The target is a tail assembly chaperone.

Target sequence: MALLSKDQINSADDRKWEDVDVPEWHGEVRLLGLTGTERDAYEASFILLGPKGNPIGRNLKDIRAKLLVKCLVDENFERIYTDAETKDVGKKSGAVIDRLYDKAKALSGISEDAAAAKAGNSERGQNEGSTSDSPPTSD

Starting binder, a nanobody numbered sequentially along its chain: QVQLVESGGGLVQAEGSLRLSCLVSGDAFYNAVLGWYRQAPGKQREFVARIFNPDHIKYADSVRGRFTISKDNSKKTLYLQMGSLQPEDTAVYYCRLVRRGEYWGQGTQVTVSS

Predicted complex (target, then binder):
């Protein structure tokens, strides 16, 4: 395949979207994946900065709802929630929110939650091999 | 500013064909949902067809099988190929673009005589 020209890149239709059934709400919602710029803004929205402007951590409050207010759109692909309405989305069922969040991440090309990966490492806590052999697989 | 300019309307006999065009100014054309709507005298504007890309096309039931929507990204132009036209298709046809906002053209008249 030949390399794409600038015009071919600029004219490509590369946004993803999906209509998702939500039986709990008796209807469907539409999710539109973020652009690269929107994804950067979303990820930046939970960076905590120290006094010197350096990153010192993350505020993960409403991380799922913050994504969903940017991705939920109507039949005209207009957003149905503003960023200021994040709390309203966050009040909905955690199970429904998590399911929609997973879809929105996939449409936006966002990798799996780093907190979940870090929690897996923390669960190992101690060096199991230093005390005794870990139990072999049962099976 | 985004502008949409429709063309290709006119008078045609029943069972005839027309091709509507909508030229879009600006970069809003890409990664947008483009569509056609129509409004007959005394009626509400109604959906005809929309396209995001060739895998995401929808038609109103009344036009499915007779109309074909397409677009040409290099020319920033949306098309509606209308076949097997009937008097009930007589209306002003409007081009619509949606990309974090909504834009409409001024419309082009299609008149189908019996």
């Amino acid at each position: 395949m030949a390399l794409l020209s600038k015009d071919q890149i600029n004219s490509a239709d590369d946004r993803k979207w999906e209509d998702v059934d939500v039986p709990e709400w008796h209807g469907e919602v539409r999710l539109l994946g973020l652009t690269g710029t929107e994804r950067d803004a979303y990820e930046a929205s939970f960076i905590l900065l120290g006094p010197k402007g350096n990153p010192i951590g993350r505020n993960l409050k409403d991380i799922r709802a913050k994504l969903l207010v940017k991705c939920l759109v109507d039949e005209n692909f207009e957003r149905i929630y503003t960023d200021a309405e994040t709390k309203d989305v966050g009040k909905k069922s955690g199970a429904v929110i998590d399911r929609l969040y997973d879809k929105a991440k996939a449409l936006s090309g966002i990798s799996e939650d780093a907190a979940a990966a870090k929690a897996g490492n923390s669960e190992r806590g101690q060096n199991e091999g230093s005390t005794s052999d870990s139990p072999p697989t049962s099976d | 500013q985004v502008q949409l300019v429709e063309s290709g309307g006119g008078l045609v006999q029943a069972e005839g064909s027309l091709r509507l065009s909508c030229l879009v100014s600006g970069d809003a054309f890409y990664n947008a949902v483009l569509g056609w709507y129509r409004q007959a005298p005394g009626k509400q504007r109604e959906f005809v067809a929309r396209i995001f890309n060739p895998d995401h096309i929808k038609y109103a039931d009344s036009v499915r099988g007779r109309f074909t929507i397409s677009k040409d990204n290099s020319k920033k132009t949306l098309y509606l190929q209308m076949g097997s036209l009937q008097p009930e298709d007589t209306a002003v046809y409007y081009c619509r673009l949606v990309r974090r906002g909504e834009y409409w053209g001024q419309g082009t008249q299609v008149t189908v005589s019996s």

All structures and binding effects here are computed rather than measured, and would take experiments to confirm.

## Trial 1

Suppose Asn31→Thr, Arg50→Glu and Arg96→Ser were introduced into the binder. What would happen to its binding?

Result: It is predicted to weaken, so the starting design remains the current lead. There, binder Asn31 hydrogen-bonds with target Asp13, Asp14 and Arg15, Arg96 hydrogen-bonds to target Asn76, and Arg50 lies near the like-charged target Arg30. The variant cannot be placed reliably. Lost hydrogen bonds may outweigh any relief of repulsion, but no single change can be blamed.

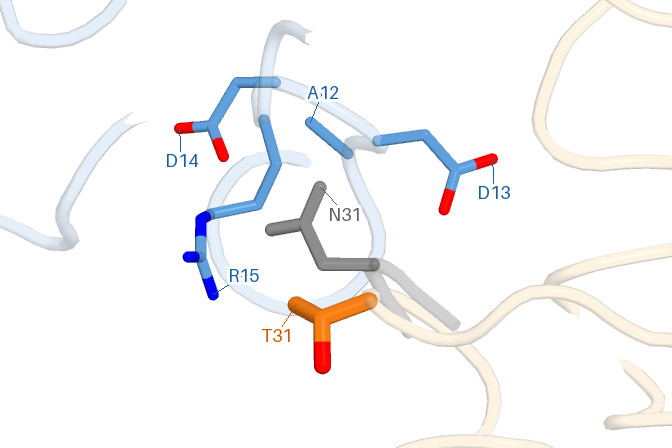
Asn31→Thr overlaid on the earlier pose, with the old side chain gray, the new one orange and target Ala12 to Arg15 blue. The close-ups each come from a single predicted structure, whose polar contacts are dashed; the description keeps to bonds found in a majority of the models.

## Trial 2

Is the Tyr30→Ser variant predicted to be the better binder here?

Result: No, predicted comparable, and it is not kept. Binder Tyr30, in CDR1, rests against target Asn10 and Ser11. Serine still touches Ser11 and hydrogen-bonds to the Asn10 backbone, but the pose shifts and binder Val98 loses target Phe77. Gains and losses may cancel.

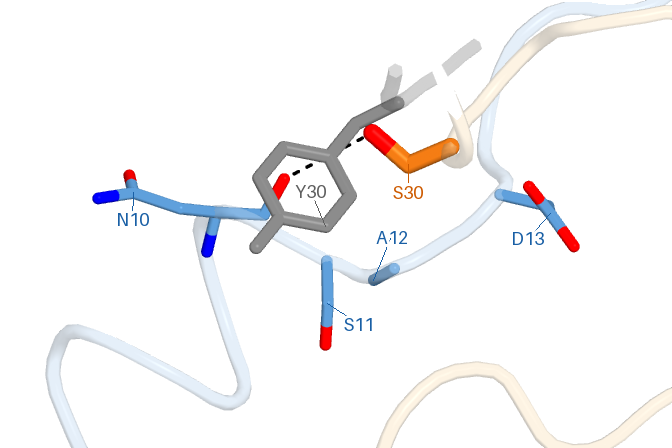
Tyr30→Ser beside target Asn10, Ser11, Ala12 and Asp13.

## Trial 3

Tighter or looser binding after His56→Trp in the binder's CDR2?

Result: Tighter, by prediction, and this becomes the current lead. Histidine contacts only target Trp17, whereas tryptophan also reaches target Arg30 and Phe77, with the binder in a different pose. The broader ring probably suits two aromatic neighbours and the flat end of an arginine.

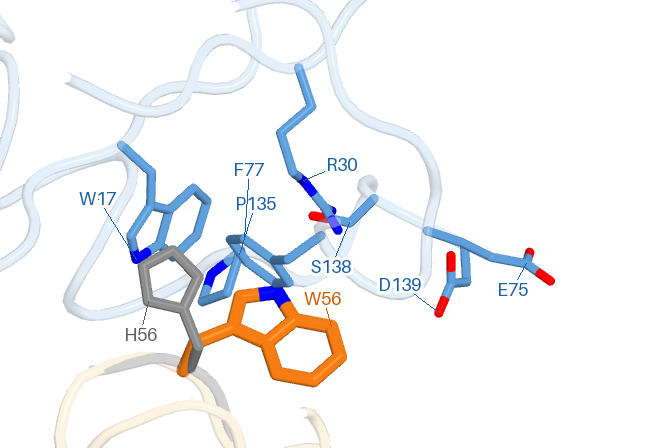
His56→Trp near target Trp17, Arg30 and Phe77, with the old binder overlaid on the new pose.

## Trial 4

If the binder's Phe52→Gly variant were made, would it lose grip on the target?

Result: Yes, its predicted grip would loosen greatly. In the current lead, this CDR2 ring lies against target Leu32 and Phe77. Glycine has no side chain to cover that hydrophobic patch, which may be why no dependable binding arrangement emerges.

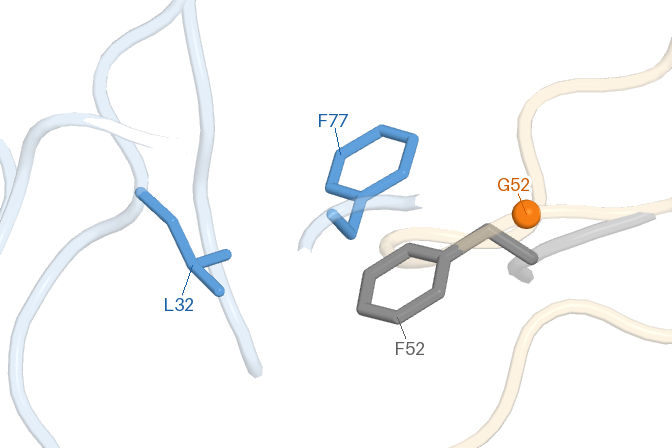
Phe52→Gly overlaid on the earlier pose, beside target Leu32 and Phe77.

## Trial 5

Suppose Ala28→Thr were introduced into the binder. What would happen to its binding?

Result: Little change is predicted, and alanine stays. Neither residue makes lasting contact with the target from this CDR1 position, so the added hydroxyl presumably has nothing to engage.

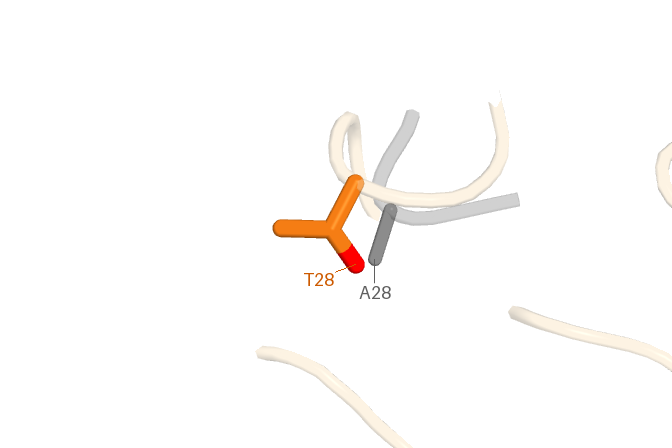
Ala28→Thr, with no target residue close enough to draw.

## Trial 6

Is the Tyr30→Lys variant predicted to be the better binder here?

Result: No, predicted comparable, so the current lead stands. Binder Tyr30 touches target Ser11. Lysine keeps that contact and hydrogen-bonds to the backbones of target Asn10 and Ala12, while binder Asp55 gains a hydrogen bond to target Trp17. These bonds may do little more than replace bonds to water.

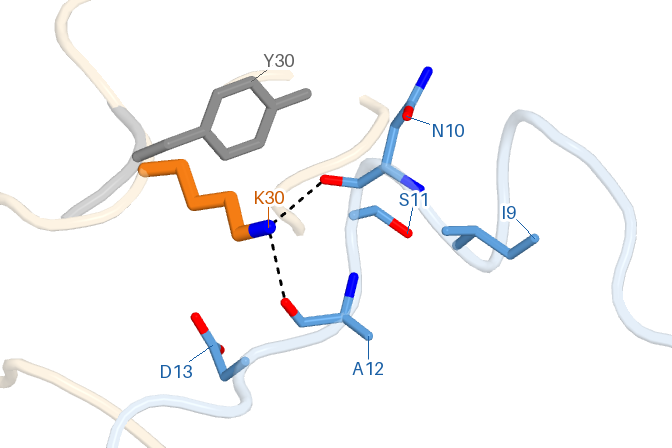
Tyr30→Lys beside target Ile9 to Asp13.

## Trial 7

Tighter or looser binding after Asn53→Lys, Trp56→Ile and Arg99→Asn in the binder?

Result: Far looser, by prediction. In the current lead, Asn53 meets target Asp13, Trp56 spans target Trp17, Arg30 and Phe77, and Arg99 only grazes target Glu78. The variant has no trustworthy placement. Losing the ring at position 56 is a plausible cause, though this trial does not isolate it.

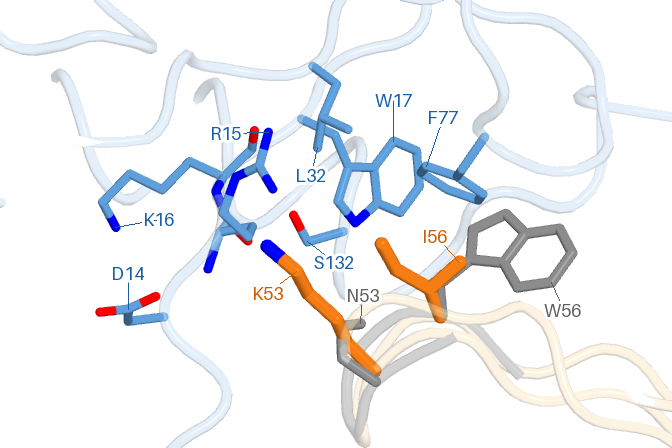
Trp56→Ile and Asn53→Lys overlaid on the earlier pose, near target Arg15, Trp17, Leu32 and Phe77.

## Trial 8

If the binder's Val98→Ile variant were made, would it lose grip on the target?

Result: Yes, its grip is expected to loosen. Binder Val98, in CDR3, sits against target Asn76, while the variant's position on the target is uncertain. The site may favor a compact side chain, but the contacts do not establish why.

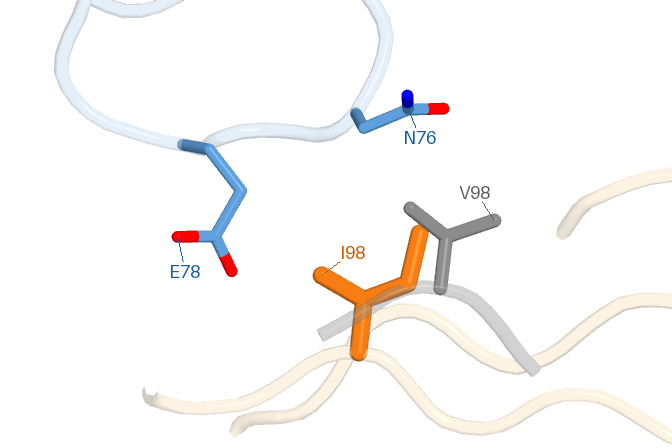
Val98→Ile beside target Asn76 and Glu78.

## Trial 9

Suppose Tyr30→Lys, Val33→Ser and Trp56→Phe were introduced into the binder. What would happen to its binding?

Result: It is predicted to improve, and all three changes enter the current lead. Binder Lys30 trades contact with target Ser11 for Asn10 and hydrogen-bonds to the backbones of target Asn10 and Ala12. Ser33, in CDR1, keeps valine's contact with target Asn76 but loses Phe77. Phe56 retains tryptophan's target partners.

Elsewhere, binder Asp55 gains a hydrogen bond to target Trp17, and Val98 reaches target Glu78. Lys30 alone makes little difference in trial 6, so the gain probably involves one or both of the other changes.

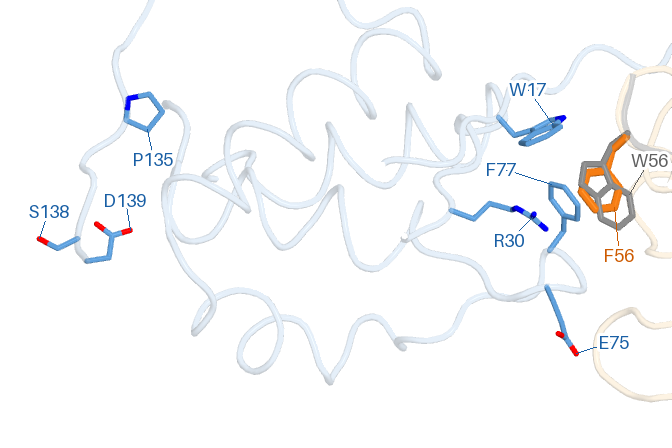
Trp56→Phe near target Trp17, Arg30, Glu75 and Phe77.

## Trial 10

Is the Arg50→His variant predicted to be the better binder here?

Result: Yes, predicted better, and it becomes the current lead. Both side chains merely brush target Glu75 and Asn76 from CDR2, so their own contacts do not explain the gain. Binder Ser33, however, acquires a hydrogen bond to the backbone of target Asn76, suggesting an indirect benefit.

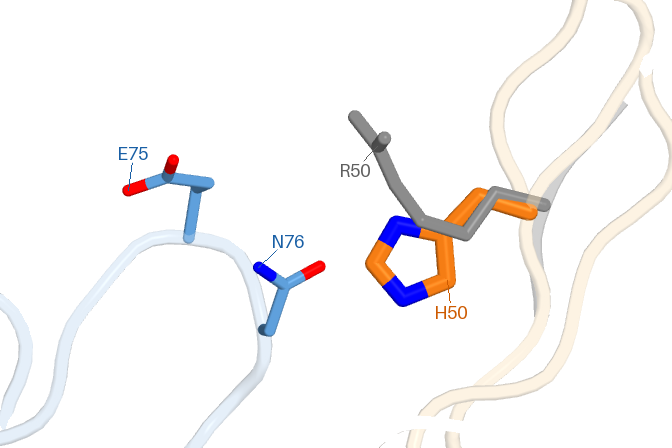
Arg50→His beside target Glu75 and Asn76.

## Trial 11

Tighter or looser binding after Phe56→Tyr in the binder?

Result: Neither, really, as modelled, and phenylalanine stays. Both rings lie against target Trp17, Arg30 and Phe77. The ring appears to do the work, with the hydroxyl simply tolerated.

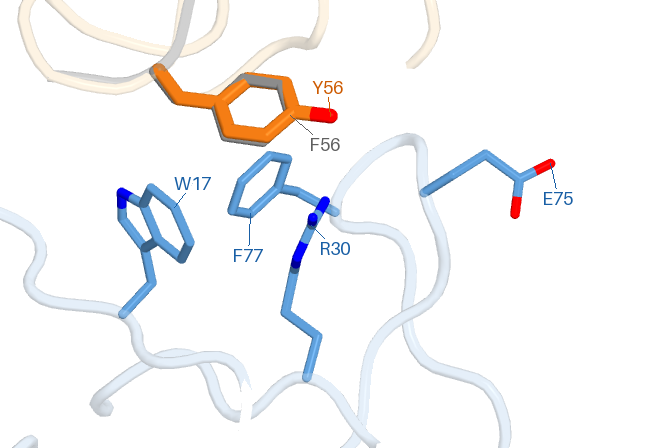
Phe56→Tyr beside target Trp17, Arg30, Glu75 and Phe77.

## Trial 12

If the binder's Val98→Tyr variant were made, would it lose grip on the target?

Result: Yes, its computed grip would loosen. Tyrosine touches target Asn76 and Glu78 just as valine does, but the pose shifts. Together with the isoleucine result, this suggests that extra bulk fits poorly here.

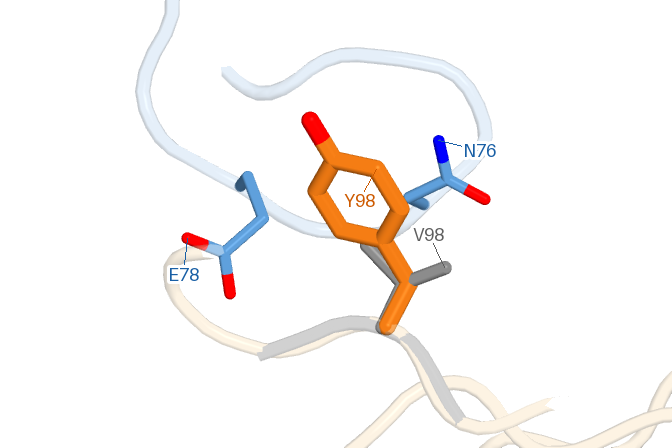
Val98→Tyr beside target Asn76 and Glu78, with the old binder overlaid on the new pose.

## Trial 13

Suppose Lys30→Arg, Pro54→Ile and Arg100→Tyr were introduced into the binder. What would happen to its binding?

Result: It is predicted to weaken. Binder Arg30 touches target Asn10 and keeps the hydrogen bond to its backbone, but loses the one to target Ala12. Ile54 only skims target Asp13, where proline sits closely. Tyr100 preserves the hydrogen bond from its own backbone to target Glu78. The losses at positions 30 and 54 are likely suspects, though neither is tested alone.

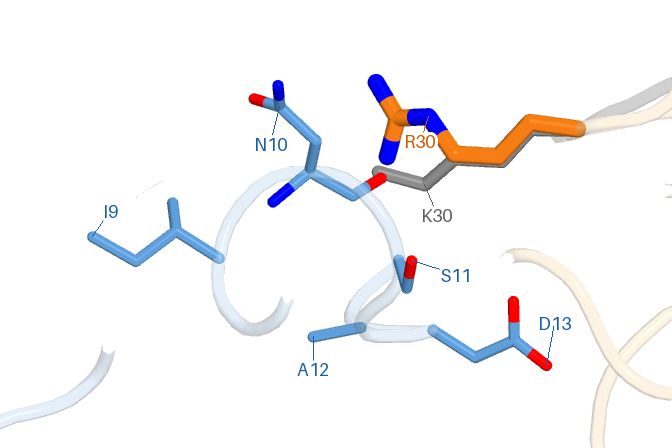
Lys30→Arg beside target Ile9 to Asp13.

## Trial 14

Is the Ser33→Glu variant predicted to be the better binder here?

Result: No, predicted far worse. Binder Ser33 nestles against target Asn76 and hydrogen-bonds to its backbone, whereas glutamate yields no convincing complex. A longer, negative side chain may crowd this spot and be repelled by target Glu75.

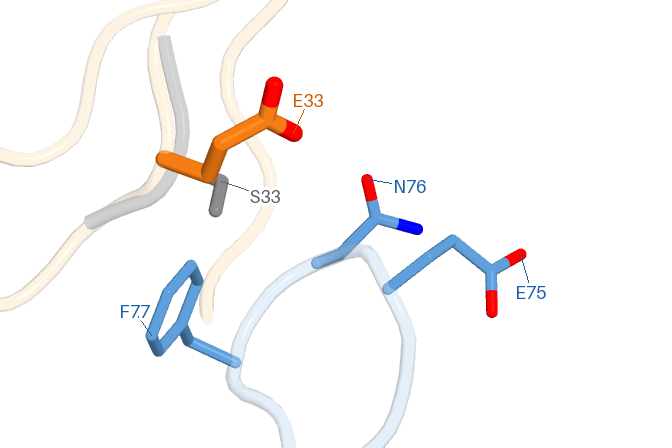
Ser33→Glu overlaid on the earlier pose, beside target Glu75, Asn76 and Phe77.

## Trial 15

Tighter or looser binding after Lys30→His, Asn53→His and Lys58→Asp in the binder?

Result: Much looser, by prediction. Binder His30 loses the hydrogen bonds to the backbones of target Asn10 and Ala12. His53 touches target Asp13 and Arg15 but lacks asparagine's bond to the Arg15 backbone. Asp58 removes a positive charge near target Arg30 without finding a steady partner. The pose shifts, bringing binder His50 against target Phe77. The missing hydrogen bonds may explain the drop, but the changes cannot be judged separately.

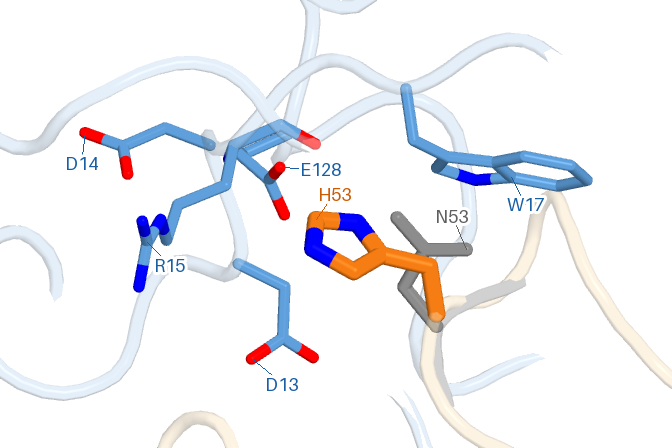
Asn53→His near target Asp13, Asp14, Arg15 and Trp17, with the old binder overlaid on the new pose.

## Trial 16

If the binder's Phe56→Val variant were made, would it lose grip on the target?

Result: Yes, its predicted grip would loosen sharply. Binder Phe56 bridges target Trp17, Arg30 and Phe77, and with valine the binder finds no clear seat. Valine is hydrophobic too, so the site probably needs the reach and flat face of a ring.

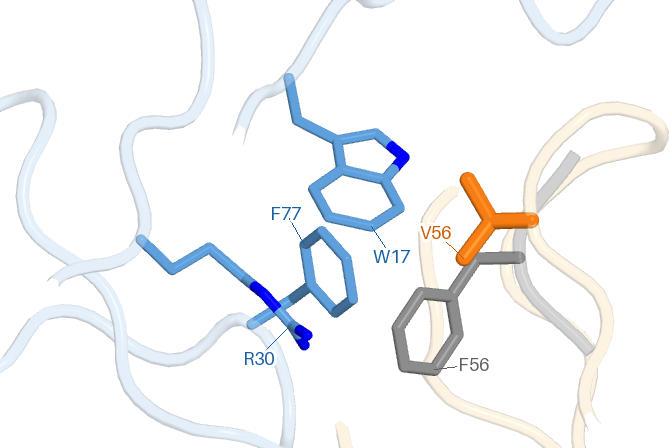
Phe56→Val overlaid on the earlier pose, beside target Trp17, Arg30 and Phe77.

## What this target wants

The best design comes from trial 10. It carries Tyr30→Lys, Val33→Ser, Arg50→His and His56→Phe, and is predicted to bind far better than the starting nanobody, with a confidently modelled interface.

Final sequence: QVQLVESGGGLVQAEGSLRLSCLVSGDAFKNASLGWYRQAPGKQREFVAHIFNPDFIKYADSVRGRFTISKDNSKKTLYLQMGSLQPEDTAVYYCRLVRRGEYWGQGTQVTVSS

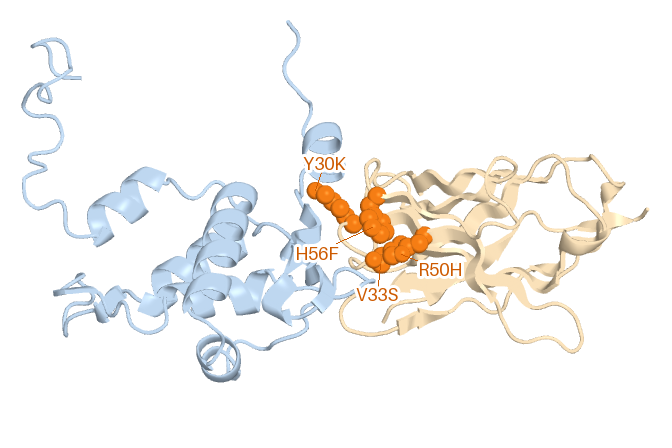
The final complex, with the target pale blue, the binder pale orange and side chains that differ from the start as orange spheres.

The predictions favor an aromatic core in the binder's CDR2: Phe52 against target Leu32 and Phe77, and phenylalanine, tyrosine or tryptophan at binder position 56 across target Trp17, Arg30 and Phe77. Around target Asn76, they favor compact binder residues, Ser33 and Val98, and histidine over arginine at position 50.

Polar contacts surround this core. Binder Asn53 hydrogen-bonds to the target backbone, as does Lys30, although single changes at position 30 matter little. Binder Asp55, Asn73 and Arg96 hydrogen-bond to target Trp17, Asp13 and Asn76 respectively, and binder Lys71 forms a salt bridge with target Asp13, but none of these four is tested alone.

The predictions disfavor removing the ring at binder position 52 or 56, placing glutamate at 33, or enlarging the side chain at 98.